# Side-chain changes in a minibinder against a ribosomal-protein-alanine N-acetyltransferase

The target was ribosomal-protein-alanine N-acetyltransferase from Thermosporothrix.

Target sequence: MMIAETERLRVRYLRDDDFQEMHALCSDPLAMRFMGDGSTLTAEQVTTWIEKSQWNYQDHRFGCFAVETRAERQFVGFCGLVYPHEHQNHVEIIYAFSQPHWGKGYATEAARAVLDYGFTRCNLPRIVATIVPANTASRRIAEKLGMRFVGIVQDAGEDVAFYELLNPQQH

Starting minibinder sequence: MREREEDAREILRQLNDLFWRLFRNKRADGAGRLERILRMIYRMIMRGGVKSPEQAEELRREIREVREEMDAMRERR

Predicted complex (target, then binder):
Amino acid sequence: MMIAETERLRVRYLRDDDFQEMHALCSDPLAMRFMGDGSTLTAEQVTTWIEKSQWNYQDHRFGCFAVETRAERQFVGFCGLVYPHEHQNHVEIIYAFSQPHWGKGYATEAARAVLDYGFTRCNLPRIVATIVPANTASRRIAEKLGMRFVGIVQDAGEDVAFYELLNPQQH
Amino acid sequence: MREREEDAREILRQLNDLFWRLFRNKRADGAGRLERILRMIYRMIMRGGVKSPEQAEELRREIREVREEMDAMRERR
């Protein structure tokens, strides 16, 4: 199911046949170095992530989404809304892109579409990003998206740069 | 029937939380074993749902034990 289409990109639900492209991306240490704890994912972890995303779409209409080019339908990465804490309604935006597709503005373009989806279709009150402080590229993307820097906070014993964006339709 | 679906949904959301905590700490000793336990519970629910209030309480207990072990792992460093 497609959730958004941009000038160059399509954002859609993950499918089982995305496994090879997802695994290739999630096995790349450079692409994953700022994601989670910075380690890569196994094949089983990728399979589980696809399955959980499909459950999340049924439960609340968001999860991790595949991003592909509009013209060629070429997989370029993922961008998603993830739910780390049941009681906080603390939805985070996450993304990672395959190395050949870096430097093209795809992360900003996809993330803008995913934020809009989260606010307009899912009625989320706010979306946050927790970014490793040294990840200047992602911090710049958060700024381009209009997210407000809240501060440096502790998360699982590590410093993270905390950004938020409030739903403009609810404020 | 709706109560069993609500039990399953609530438990799956707790599993999502724990998967995200493990995702941020995959290199910790014992993390792989805890992840396999969570995947086993997840797949059991996805195949057959939650079949009784008693099963729901047992699954919540197992999840609580995993959470406690994850907290202990973090304290160990």

All structures and effects on binding reported here were predicted by computation, and none was measured.

## 1. R13W/Q14M/R27H

With R13W/Q14M/R27H, the modelled interface deteriorated relative to the starting design, which remained the baseline. In binder helix 1, R13 had formed a salt bridge with target D59, and Q14 had grazed target E86. Binder loop residue R27 had hydrogen-bonded to target D37. The variant could not be placed reliably on the target. Removing arginines beside acidic residues may have been responsible, but the changes were not separated.

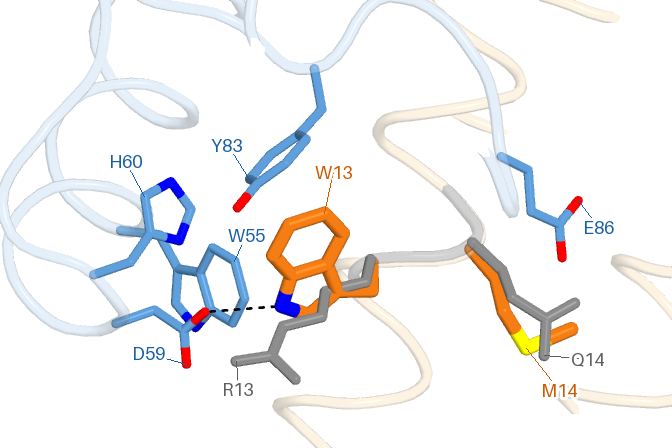
R13W and Q14M, with old side chains in gray, new ones in orange and target W55, D59, H60, Y83 and E86 in blue. Throughout, dashed lines are the polar contacts of just the one model drawn; the text counts only contacts that most of the models share.

## 2. D17A

D17A, in helix 1, improved the modelled interface greatly and became the baseline. The aspartate had rested against target H85 and hydrogen-bonded to it, whereas the alanine lay against target E86. Elsewhere, binder R39 gained contact with target E44 and binder R77 formed a salt bridge with target E158, while binder Y42 lost its hydrogen bond to the target K52 backbone. Removing a negative charge near E86 probably outweighed the lost hydrogen bonding.

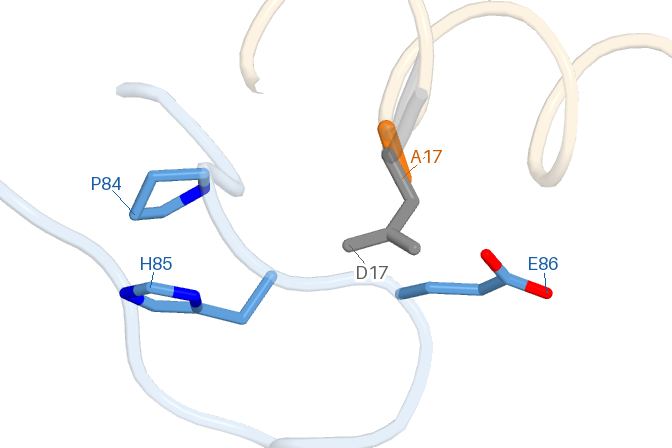
D17A beside target P84, H85 and E86.

## 3. L18I/R24Y/R67K

The L18I/R24Y/R67K variant was far inferior to the D17A baseline by the score and was discarded. In helix 1, L18 had made marginal contact with target E86, and R24 had formed salt bridges with target E92 and D155. R67, in helix 3, had paired with target E86. No dependable binding geometry emerged for the variant. A neutral tyrosine cannot reproduce the charge pairing of R24, which offered a plausible but unisolated cause.

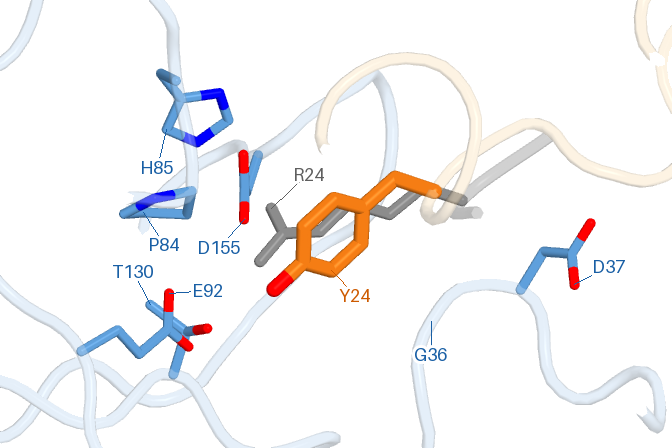
R24Y among target G36, D37, P84, H85, E92 and D155.

## 4. R67N

R67N made the modelled interface deteriorate and was not retained. The shorter, neutral asparagine gave up the salt bridge from helix 3 to target E86 and found no lasting partner. Binder Y42 also lost its hydrogen bond to the target E51 backbone. New contacts from binder Q14, N16 and R74 to target E86, N56 and A156, respectively, apparently did not compensate.

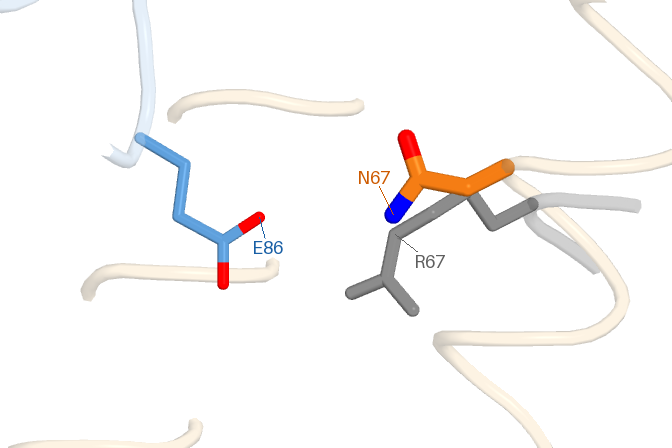
R67N and target E86.

## 5. N16I/K26R/R39I

By the score, N16I/K26R/R39I was inferior, and the baseline stood. In helix 1, I16 settled against target K52 and W55, where the asparagine had made only light contacts. In the binder loop, R26 kept the backbone hydrogen bond to target D37 but lost the lysine's salt bridge to that residue and its bonds to target S39, bonding instead to target Q45 and the T40 backbone. In helix 2, I39 still touched target E44 but lacked the arginine's salt bridge to it and hydrogen bond to target T48. With every site altered, the loss could not be assigned to one change.

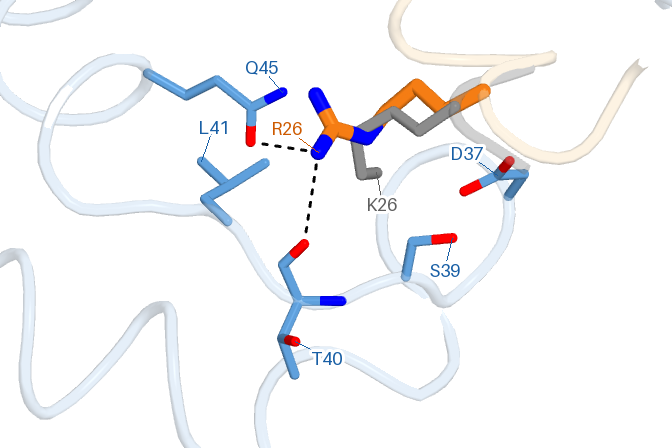
K26R with target D37, S39, T40, L41 and Q45.

## 6. R13P

The modelled interface deteriorated sharply with R13P, which was rejected. The arginine had lain against target W55 and paired with target D59, while the proline only brushed target Y83 and E86. Binder R9 lost its own salt bridge to D59, and binder R27 and Y42 also lost contacts, although binder N16 gained a hydrogen bond to the target Y83 backbone. Proline lacks the amide hydrogen needed within a helix, so distortion of helix 1 probably compounded the loss of charge.

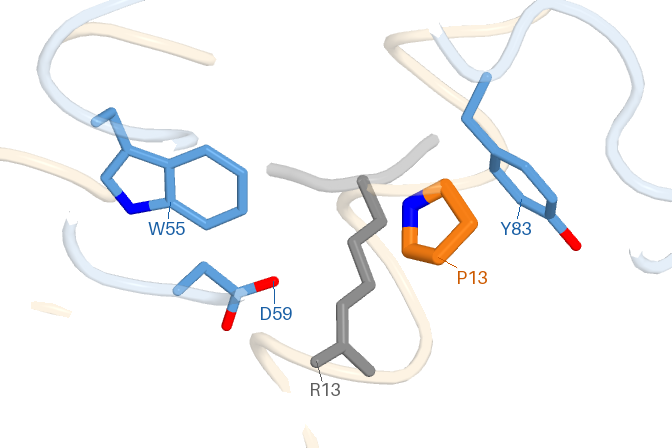
R13P near target W55, D59 and Y83.

## 7. K26E

K26E was far inferior by the score and was not carried forward. This binder loop lysine had formed a salt bridge with target D37, hydrogen-bonded to target S39 and leaned on target L41. With glutamate, the complex could not be modelled with confidence. The likely explanation was repulsion between the new carboxylate and D37.

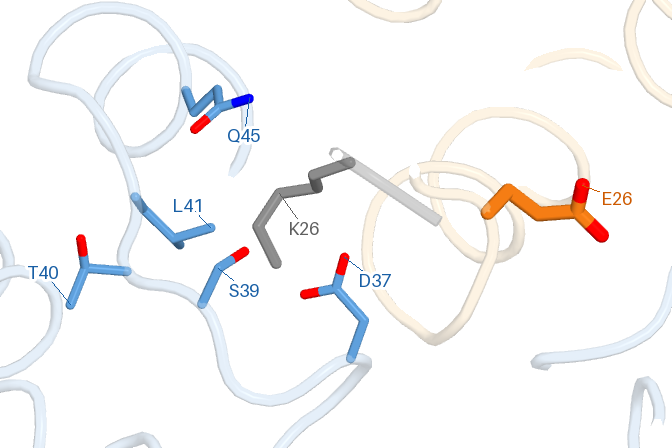
K26E, laid onto the earlier design's pose, with target D37, S39, T40, L41 and Q45.

## 8. Y42F

Y42F improved the modelled interface and joined D17A in the baseline. The helix 2 tyrosine had touched target K52 and hydrogen-bonded to the target E51 backbone. Phenylalanine lay against both residues, and binder R43 gained a salt bridge with target E44. The hydroxyl thus seemed dispensable, perhaps because the plain ring fitted better along the aliphatic parts of E51 and K52.

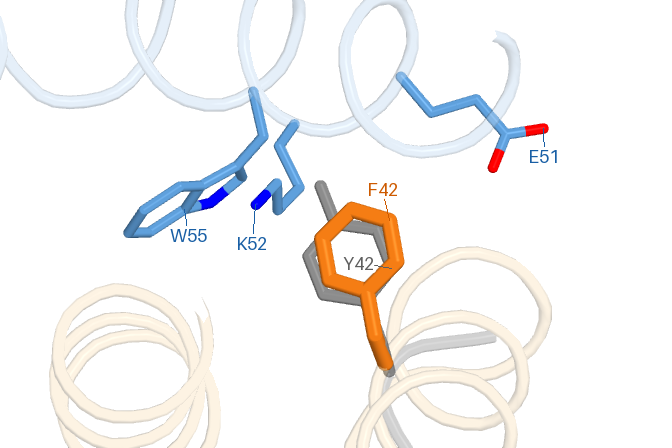
Y42F beside target E51, K52 and W55.

## 9. K26Q/R39I/R47K

The K26Q/R39I/R47K variant proved superior by the score, and all three changes entered the baseline. Binder Q26 gave up the salt bridge to target D37 and the hydrogen bond to target S39, but it stayed against both, kept its backbone bond to D37 and gained a hydrogen bond to target Q45. In helix 2, I39 retained contact with target E44 without the arginine's polar bonds, and position 47 had no stable target contact before or after.

No single change could be credited. The result did show that a positive charge was not required at binder position 26, and that R39I, also present in variant 5, was compatible with an improvement.

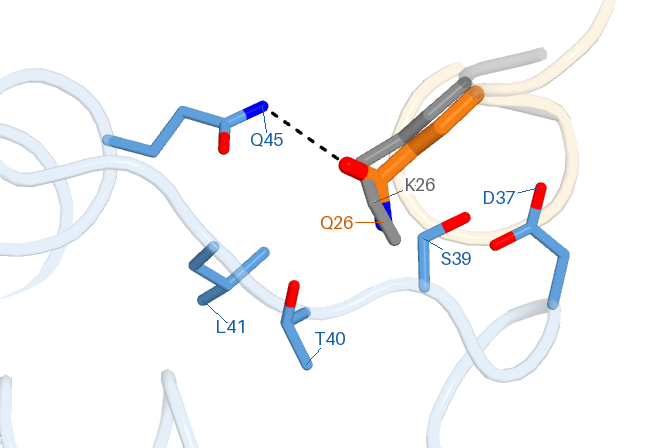
K26Q with target D37, S39, T40, L41 and Q45.

## 10. R27K

R27K left the modelled interface essentially level, and the baseline kept its arginine. Lysine preserved the backbone-mediated hydrogen bonding between this binder loop position and target D37, but lost the salt bridge and close packing. Those side-chain contacts therefore appeared to contribute little.

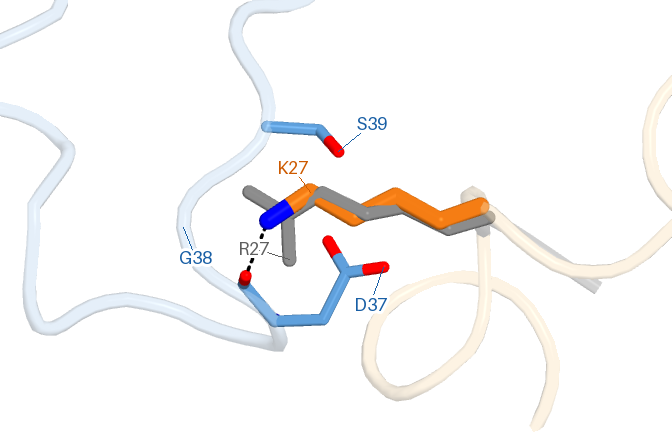
R27K next to target D37, G38 and S39.

## 11. R24H/R36Y/R67N

R24H/R36Y/R67N was inferior to the baseline by the score and was set aside. Binder H24 remained against target G36 but lost the salt bridge to target D155, and neighboring binder F23 lost contact with target W49. Position 36, in helix 2, had no persistent target partner, and binder position 67 only skimmed target E86 with either residue. The contacts pointed to R24H, in keeping with variant 3, although R67N alone had been unfavorable on an earlier baseline.

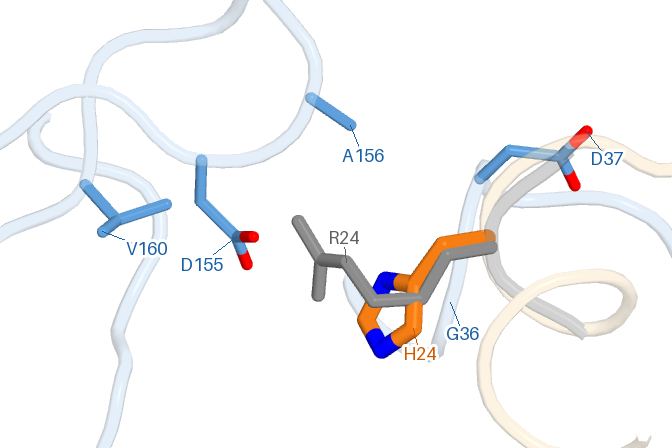
R24H among target G36, D37, D155, A156 and V160.

## 12. N16I/N25H/R27K

A large deterioration of the modelled interface followed N16I/N25H/R27K, leaving the baseline unchanged. Binder N16 had hydrogen-bonded to the target Y83 backbone, while in the binder loop N25 had lightly touched target D37 and R27 had engaged it closely. The variant's placement was too uncertain for its contacts to be read. Because R27K alone had been neutral, suspicion fell on N16I, N25H or the combination.

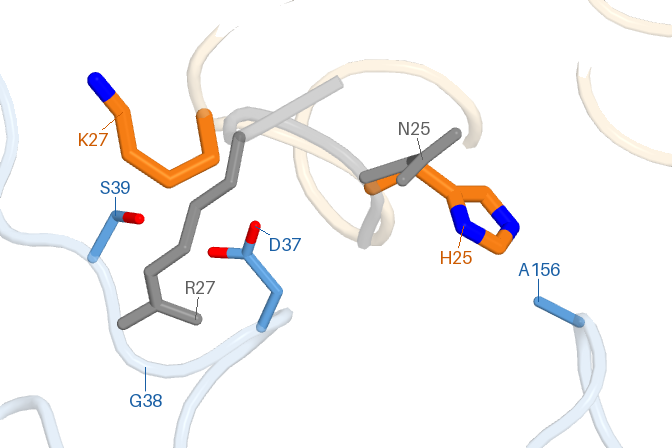
R27K and N25H, laid onto the earlier design's pose, with target D37, G38, S39 and A156.

## 13. F19L

F19L, in helix 1, was inferior by the score and was not kept. Phenylalanine had spanned target T48 and K52, whereas leucine reached only K52. Binder N16 shifted from the target Y83 backbone to K52, binder I39 moved from target E44 to T48, and binder F23 lost its main-chain hydrogen bond with target D37. The larger ring may have held the binder in register against the target helix.

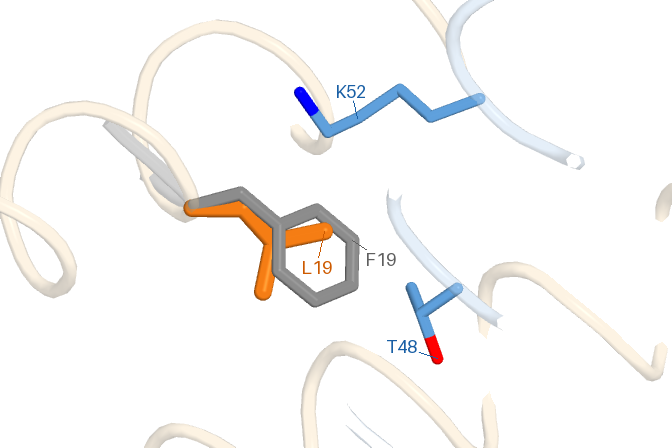
F19L with target T48 and K52.

## 14. N16I

With N16I alone, the modelled interface deteriorated severely, so the asparagine stayed. No reliable arrangement of the complex was obtained. The branched, nonpolar side chain could not replace the asparagine's hydrogen bond to the target Y83 backbone and probably suited this polar site poorly. The change was sufficient to account for variant 12. It may also have contributed to the smaller loss in variant 5, whose baseline lacked that bond.

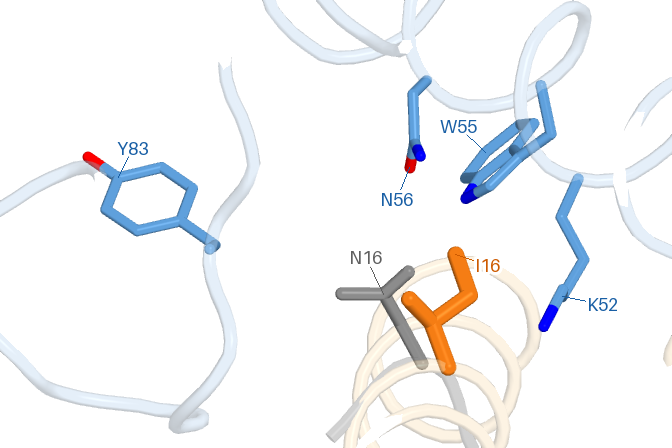
N16I, laid onto the earlier design's pose, with target K52, W55, N56 and Y83.

## 15. R9Q/W20M/I39S

The R9Q/W20M/I39S variant was far inferior by the score and was dropped. In helix 1, W20 had nestled against target W49, V82, P84 and I94, a largely hydrophobic surface that methionine scarcely reached. Binder Q9 exchanged the salt bridge with target D59 for packing and a hydrogen bond with target W55, and binder S39 no longer touched target E44. Binder N16, A17 and F23 lost contacts with target Y83, H85 and W49, respectively. Removal of the bulky indole was the most plausible cause, though it was not tested alone.

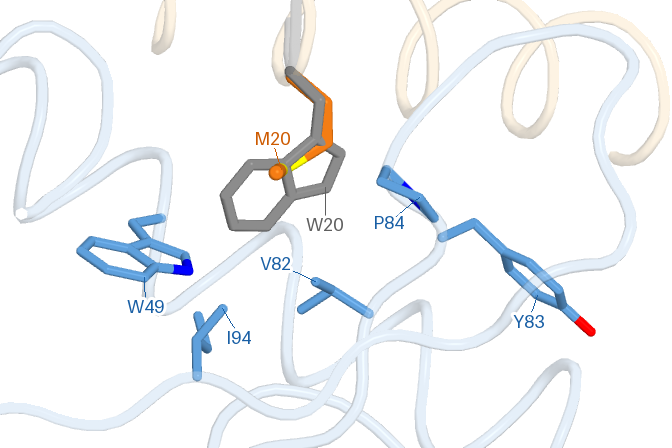
W20M among target W49, V82, Y83, P84 and I94.

## 16. Q14N

Q14N was about equal to the baseline by the score and was not adopted. The shorter helix 1 side chain lost contact with target E86. Binder R21 gained a salt bridge with E86, and binder R24 traded its pairing with target D155 for a hydrogen bond to the target P84 backbone. Binder A17 and F23 lost contact with target H85 and W49, respectively. The gains and losses appeared to cancel.

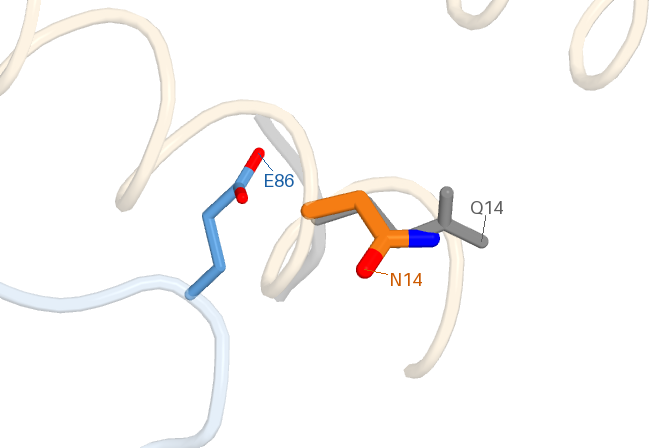
Q14N and target E86.

## Final design and predicted preferences of the target

The best design was variant 9, which carried D17A/K26Q/R39I/Y42F/R47K. It was far superior to the starting design by the score, and its interface was predicted with confidence.

Final sequence: MREREEDAREILRQLNALFWRLFRNQRADGAGRLERILIMIFRMIMKGGVKSPEQAEELRREIREVREEMDAMRERR

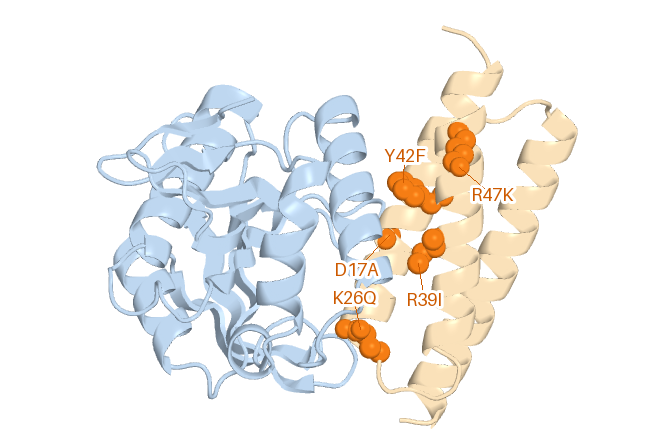
The whole final complex, with the target in pale blue, the binder in pale orange and side chains that differ from the start as orange spheres.

The predictions favored large aromatic side chains on binder helix 1: F19 across target T48 and K52, and W20 against target W49, V82, P84 and I94. Binder F23, never varied, lay against target M32, M35, G36, L41 and W49. Beside this core, they favored a hydrogen-bonding asparagine at binder position 16, a small, neutral alanine at 17 near target E86, and phenylalanine over tyrosine at 42.

Around these sites, the preferred design kept arginines at binder positions 9 and 13 for target D59, and at 24 for target D155, although much of that evidence came from combined changes. The binder loop held target D37 through backbone hydrogen bonds, accommodating glutamine or lysine at 26 and arginine or lysine at 27.

The predictions disfavored acidic residues at binder positions 17 and 26, which faced target carboxylates, as well as proline at 13, isoleucine at 16, leucine at 19 and every combination tried that replaced binder W20 or R24.